Mutating a minibinder against ErpA

The target was the iron-sulfur cluster insertion protein ErpA.

Target sequence: MADHIASTAQDASPQTATAQASVELSDAAVRRIARILSSEPAGTSLRISVEGGGCSGFQYKYDLVTEQEEGDIVLARDGASVLVDPVSLQYMEGAVIDFVDDLMGQSFQIRNPLATAGCGCGTSFAI

Starting binder sequence: PPPPRVREGILPVPWKHAGRVRIFIVDYPDGRRTYSLMALNRDGEPVTLRVTVPASLSEARVIRRLLRILRDLVN

Co-folded model of the target and the binder:
């Protein structure tokens, strides 16, 4: 039956999960992550999670992974593939992952509207 | 099951905002190894990059690869 395609199964649309993410990548972050991942095995993603232990109580951790876990939020655009851990998402709703290249240097910054105490930008935060 | 084995070290680096990388290596009984590299970013805050791979992969090559990526994350 599933093979009788009168009621078409979803097209292989790539946008089912990725278009609804509450976390976003800036254009600059997309370009830099795509460059990082271009020298990694095919299917590698940069997984972002939030853990305790930063100076403000929480910090971001990055993992290079080849499999996503159930419930991960997928941010995939133009060769950049980022996964956000679903537990961590509750600490990152509305956040924008950015890449900054200025006179002080180059770094990823996460602009997180839920952060209430400033220890810095991008790597540590409090709620 | 035997506990994972942990090694740690510090590698000096000539990066603009960080002079050293802390390295943690965890060997699991099942033959996996986790590398965690930590350096301070330009605001002085720690950033950690981690990967789990077969322990048979060259340690030096994995660490060099992670150093390039971590530099982009912090520098």
């Amino acid at each position: 039956m599933a093979d009788h395609i009168a009621s078409t199964a979803q097209d292989a649309s790539p946008q089912t999960a990725t278009a609804q993410a509450s976390v976003e990548l800036s254009d600059a972050a997309v370009r830099r992550i795509a460059r990082i991942l271009s020298s990694e095995p095919a299917g590698t993603s940069l997984r972002i999670s939030v853990e305790g232990g930063g100076c403000s109580g929480f910090q971001y951790k990055y993992d290079l992974v080849t499999e996503q876990e159930e419930g991960d939020i997928v941010l995939a655009r133009d060769g950049a593939s980022v996964l956000v851990d679903p537990v961590s998402l509750q600490y990152m709703e509305g956040a924008v992952i950015d890449f900054v290249d200025d006179l002080m240097g180059q770094s990823f910054q996460i602009r997180n509207p839920l952060a209430t105490a400033g220890c810095g930008c991008g790597t540590s935060f409090a709620i | 099951p035997p506990p994972p084995r942990v090694r740690e070290g510090i590698l000096p680096v000539p990066w603009k905002h960080a002079g050293r990388v802390r390295i943690f290596i965890v060997d699991y009984p099942d033959g996996r190894r986790t590398y965690s590299l930590m350096a301070l970013n330009r605001d002085g805050e720690p950033v950690t990059l981690r990967v789990t791979v077969p322990a048979s992969l060259s340690e030096a090559r994995v660490i060099r690869r992670l150093l390039r990526i971590l530099r982009d994350l912090v520098n």

The structures and the effect of every mutation were inferred from computer predictions, not measured.

The first mutant carried Asp43→Arg in a binder loop and scored far above the starting design, becoming the running best. The starting binder could not be placed reliably on ErpA, whereas this one could, although Arg43 only grazed the target's Tyr60 and Ile110. So light a contact did not explain the gain, but trading a negative charge for a positive one may have suited this acidic target.

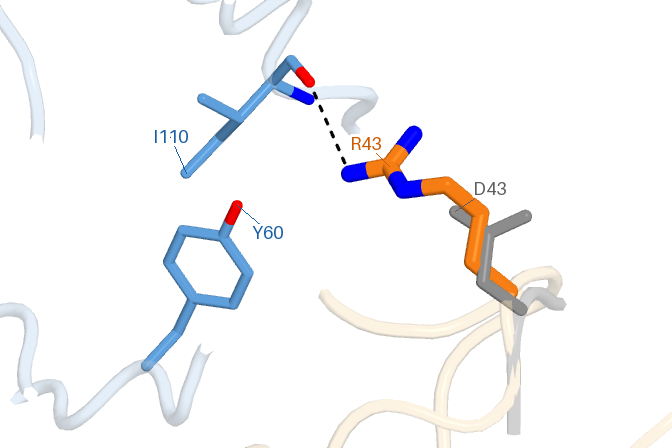
Asp43→Arg near target Tyr60 and Ile110, with the old binder overlaid on the new pose, the old side chain gray, the new one orange and target residues blue. The close-ups each come from a single predicted structure, whose polar contacts are dashed; the text follows the consensus of the predictions, so the two can differ.

Val51→Thr, in the binder's fourth strand, was predicted to weaken binding. Valine had rested against the target's Leu64, while threonine hydrogen-bonded to that residue's backbone. The binder shifted, and its Thr48 lost a backbone hydrogen bond to target Tyr60. The new polar contact apparently did not make up for the disturbed strand pairing.

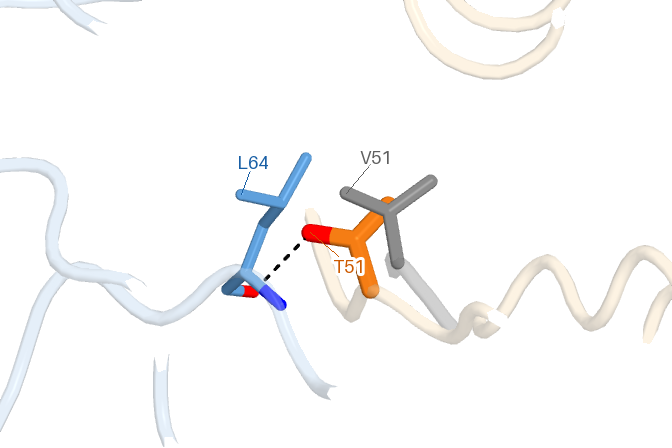
Val51→Thr beside target Leu64.

Ile69→His, in the binder's helix, had a strongly negative predicted effect. Isoleucine had lain against Ile36 in a target helix, and with histidine no reliable docking emerged. A polar ring was probably a poor match for that aliphatic partner.

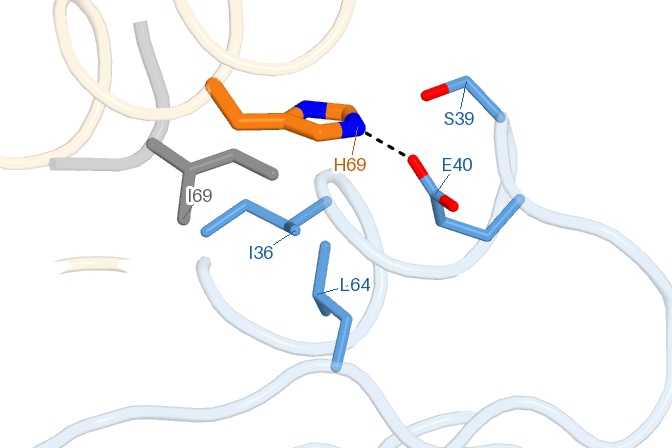
Ile69→His with target Ile36, Ser39, Glu40 and Leu64.

Back in the fourth strand, Leu49→Ser scored far below the running best. Leucine had packed against the target's Tyr62, and the mutant had no well-defined place on ErpA. Serine was likely too small and polar to cover the aromatic ring.

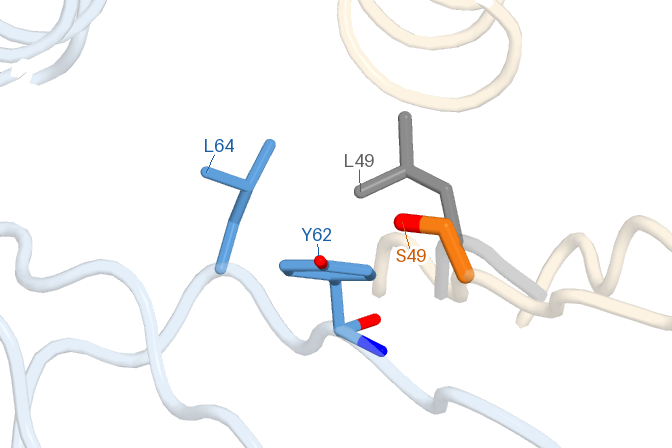
Leu49→Ser overlaid on the earlier pose, with target Tyr62 and Leu64.

At the same position, Leu49→Glu was expected to hurt. The binder docked differently, and glutamate found no lasting partner in place of target Tyr62. Both substitutions pointed to a need for nonpolar surface here.

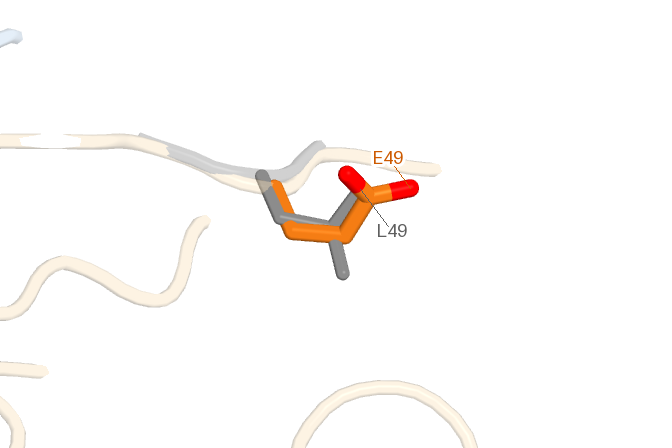
Leu49→Glu, with the old binder overlaid on the new pose.

The helix mutation Leu73→Thr was predicted to weaken binding greatly. Leucine had touched both Tyr62 and Phe108 of the target, and without it the placement became uncertain. The shorter, more polar threonine presumably could not span these rings.

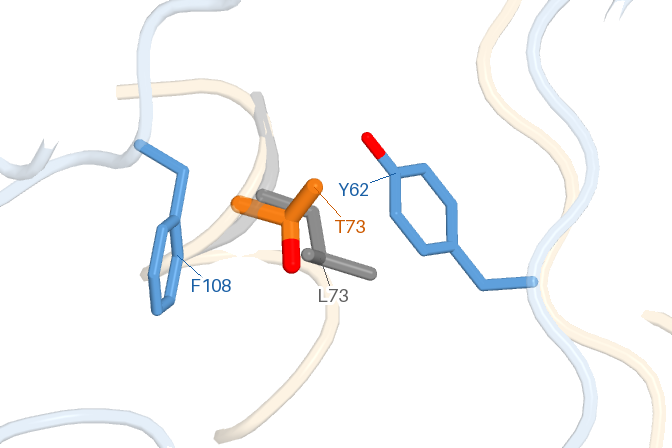
Leu73→Thr overlaid on the earlier pose, with target Tyr62 and Phe108.

A mutant combining the loop mutations Pro14→Arg and Arg43→Asn scored below the running best. Neither residue at binder position 14 engaged the target consistently, and asparagine gave up Arg43's glancing contact with target Tyr60 and Ile110. Losing Arg43 may have mattered, but the two effects could not be separated.

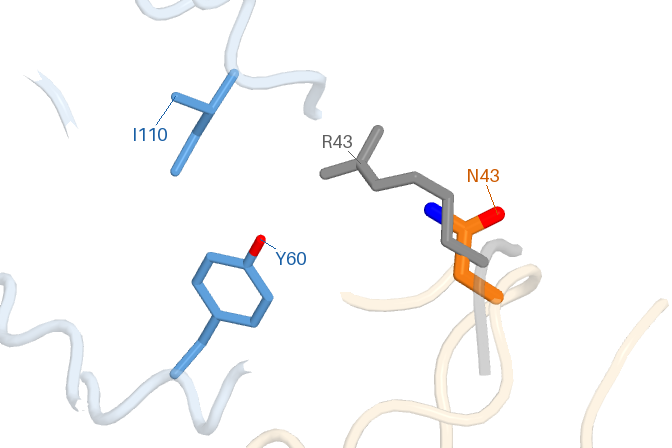
Arg43→Asn near target Tyr60 and Ile110.

For Asp72→Ser, near the end of the binder's helix, the predicted effect was sharply negative. Aspartate had formed a salt bridge with target Arg32, packed against Phe99 and Phe108, and shared a backbone hydrogen bond with Phe108. The serine mutant could not be docked with confidence, perhaps because its small side chain supplied neither the charge nor any compensating packing.

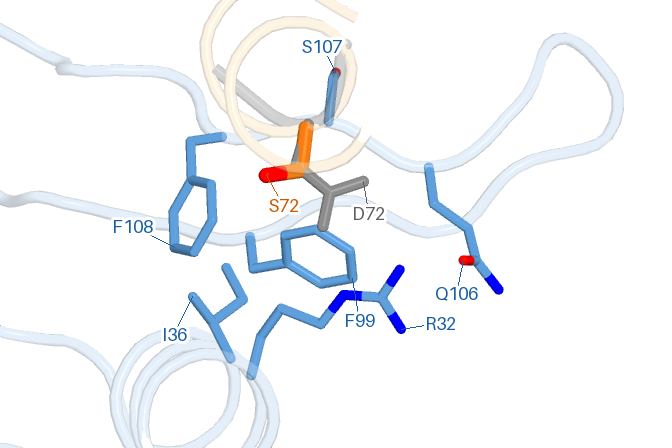
Asp72→Ser overlaid on the earlier pose, with target residues including Arg32, Phe99 and Phe108.

Together, Val51→Phe and Asp72→Asn were expected to hurt badly. The original residues had met target Leu64 and the patch around Arg32 and Phe108, respectively, and no dependable complex remained. Phenylalanine may have crowded the strand, or neutral asparagine may have surrendered the salt bridge for nothing in return.

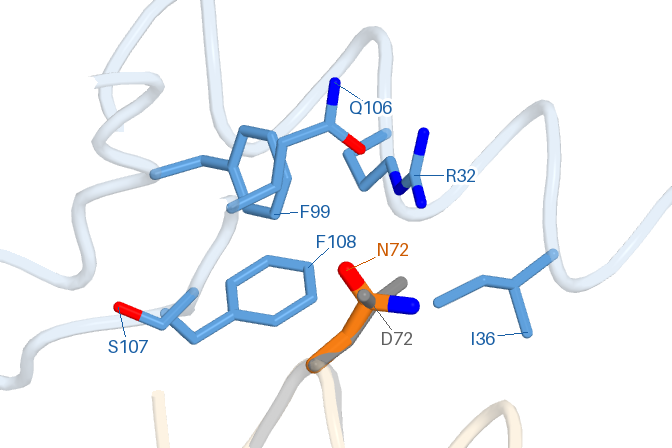
Asp72→Asn overlaid on the earlier pose, with target residues including Arg32, Phe99 and Phe108.

The loop mutant Arg43→Tyr scored below the running best. Where arginine had brushed target Tyr60 and Ile110, tyrosine lay against Gly120 and Cys121. The binder moved, gaining a backbone hydrogen bond from its Asn75 to target Gln106, but its Pro46 and Thr48 lost contacts with target Gln59 and Tyr60. As with Val51→Thr, new contacts seemed to come at the expense of strand pairing.

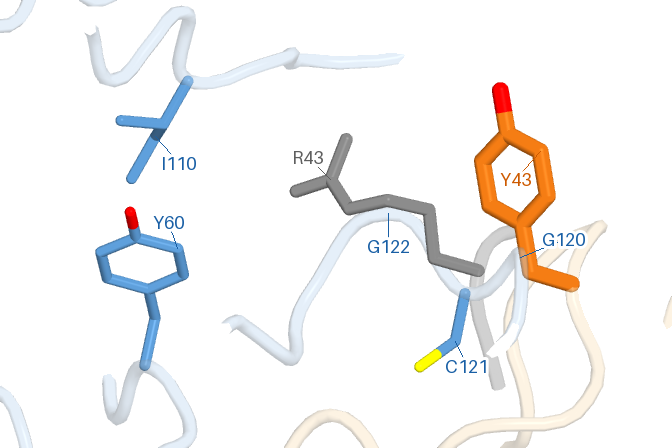
Arg43→Tyr with target Tyr60, Ile110, Gly120, Cys121 and Gly122.

Leu66→Trp, in the helix, was predicted to weaken binding severely. Leucine had only skimmed target Leu64, yet tryptophan left the binder without a clear docking position. The lost contact hardly explained this, though the bulky indole may have disrupted the binder's own packing.

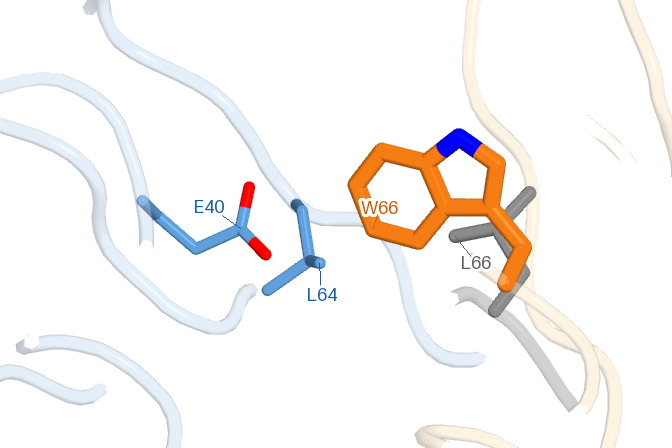
Leu66→Trp near target Glu40 and Leu64.

Val6→Arg in the first strand, paired with Trp15→Phe in a loop, had a positive predicted effect, and both mutations joined Arg43 in the running best. Neither position made persistent contact with ErpA before or after. The contacts therefore left the gain unexplained, and neither mutation could be credited alone.

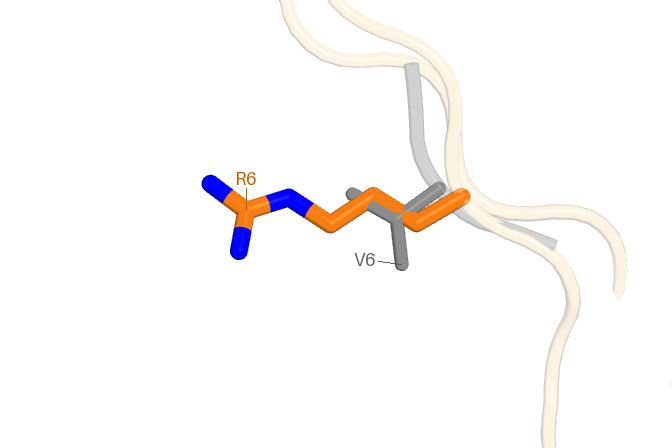
Val6→Arg in the binder.

Glu45→Arg and Arg50→Leu, both in the fourth strand, scored far below this new running best. Glu45 had lightly touched target Phe58 and Tyr60, while Arg50 had formed a salt bridge with target Asp63 and backbone hydrogen bonds with Tyr62 and Leu64. The mutant had no trustworthy placement. Loss of the salt bridge was a plausible cause, although the charge reversal at position 45 could also have contributed.

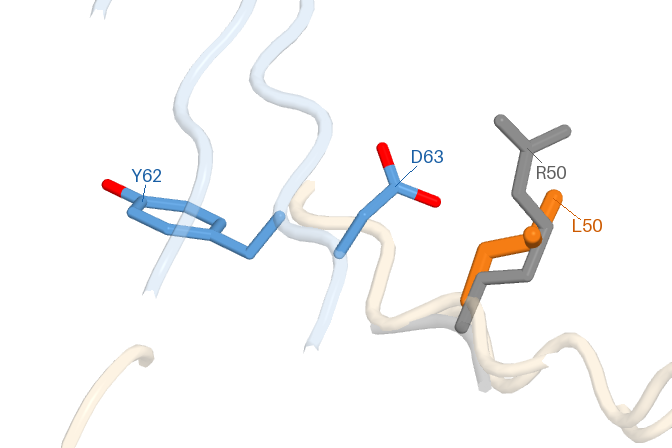
Arg50→Leu overlaid on the earlier pose, with target Tyr62 and Asp63.

The combination of Lys16→Ala and Arg50→Glu was expected to hurt greatly. Alanine removed a hydrogen bond from a binder loop to the backbone of target Met104. Glu50 kept the backbone pairing and found a salt bridge with target Lys61, but sat close to the negatively charged Asp63. Packing against target Gln59 and Glu40 was also lost. Charge repulsion may have outweighed the new bridge, though the part played by Lys16→Ala remained unknown.

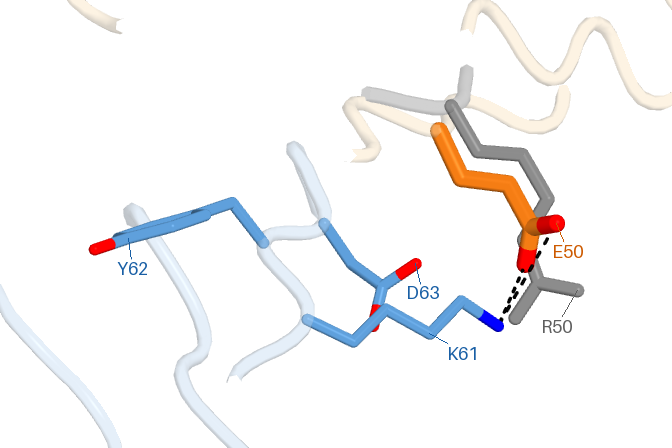
Arg50→Glu with target Lys61, Tyr62 and Asp63.

In the helix, Ile69→Phe with Leu73→Val had a large negative predicted effect. The old side chains had covered target Ile36, Tyr62 and Phe108, and the new pair gave no convincing complex. Both replacements were hydrophobic, which suggested that size and shape also mattered at one or both sites.

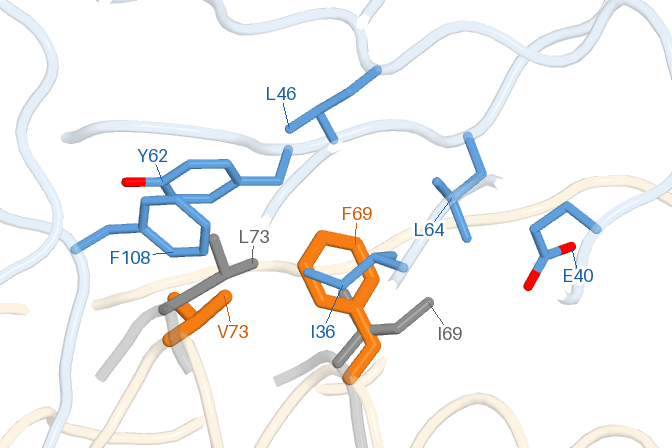
Ile69→Phe and Leu73→Val with target residues including Ile36, Tyr62 and Phe108.

Asp72→Pro was predicted to strengthen binding and was carried into the running best. Proline gave up the salt bridge to target Arg32 and the contacts with Ile36 and Phe99, settling against Gln106, Ser107 and Phe108 while keeping the backbone hydrogen bond to Phe108. Elsewhere, binder Glu45 gained contacts with target Gly57 and Phe58, as did Asn75 with target Ser107. Binder Arg42 lost its salt bridge to target Asp102, and Arg65 its packing against target Glu40. Proline usually disrupts helices, but so near the helix end its rigid ring may have provided a fit that serine and asparagine could not.

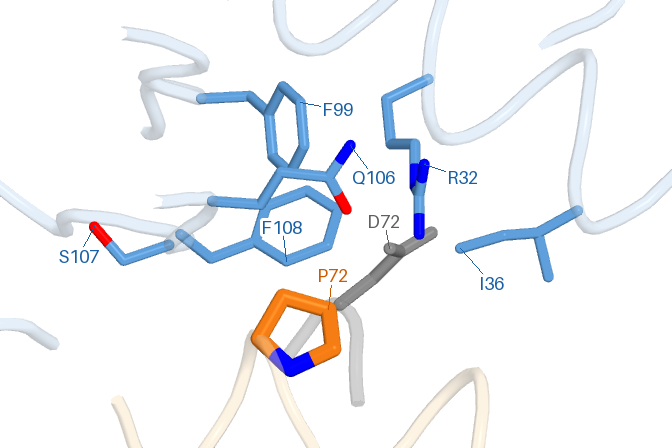
Asp72→Pro with target residues including Arg32, Gln106, Ser107 and Phe108.

With Arg50→Lys, predicted binding was essentially unchanged, and the running best kept its arginine. Lysine reproduced the salt bridge and packing with target Asp63, along with the backbone hydrogen bonds to Tyr62 and Leu64. Either long, positive side chain appeared to serve.

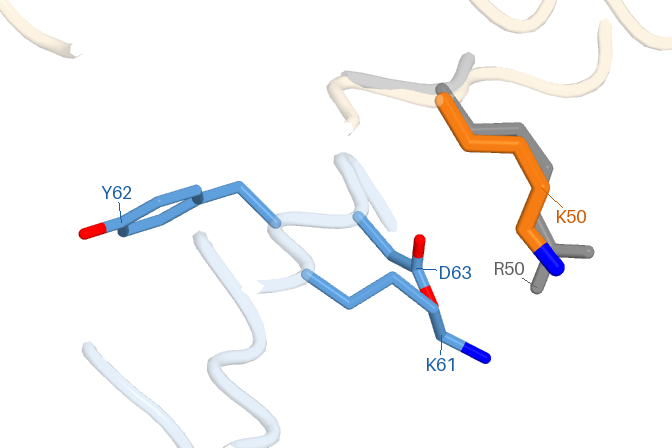
Arg50→Lys with target Lys61, Tyr62 and Asp63.

The best design overall carried Val6→Arg, Trp15→Phe, Asp43→Arg and Asp72→Pro. It scored far above the start, and its interface was predicted with confidence.

Final binder sequence: PPPPRRREGILPVPFKHAGRVRIFIVDYPDGRRTYSLMALNRRGEPVTLRVTVPASLSEARVIRRLLRILRPLVN

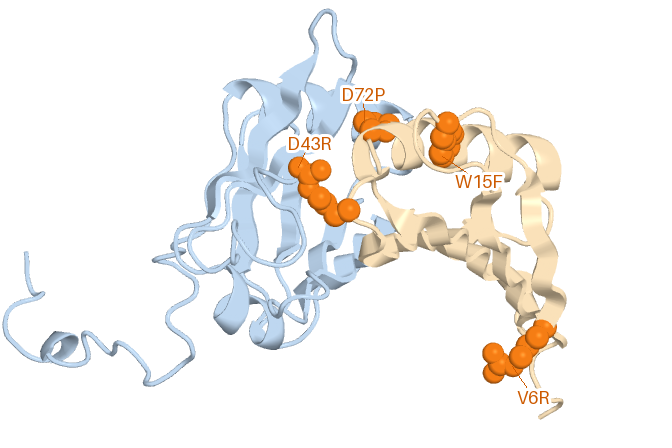
The final complex, with the target pale blue, the binder pale orange and side chains that differ from the start as orange spheres.

The predictions favored a binder whose strand, from residues 45 to 51, paired with the ErpA backbone at Tyr60, Tyr62 and Leu64. Along it they preferred nonpolar Leu49 and Val51 against target Tyr62 and Leu64, and arginine or lysine at position 50 opposite target Asp63. In the binder's helix they favored Ile69 against target Ile36, Leu73 against target Tyr62 and Phe108, and proline at position 72, ahead of aspartate, beside target Gln106 to Phe108. Arginine was the best residue tried at binder position 43, despite its slight contact. The changes to avoid, by these predictions, were polar residues at the hydrophobic contacts, serine at position 72, a bulky ring at position 66, and substitutions that gained a local contact while loosening the strand pairing.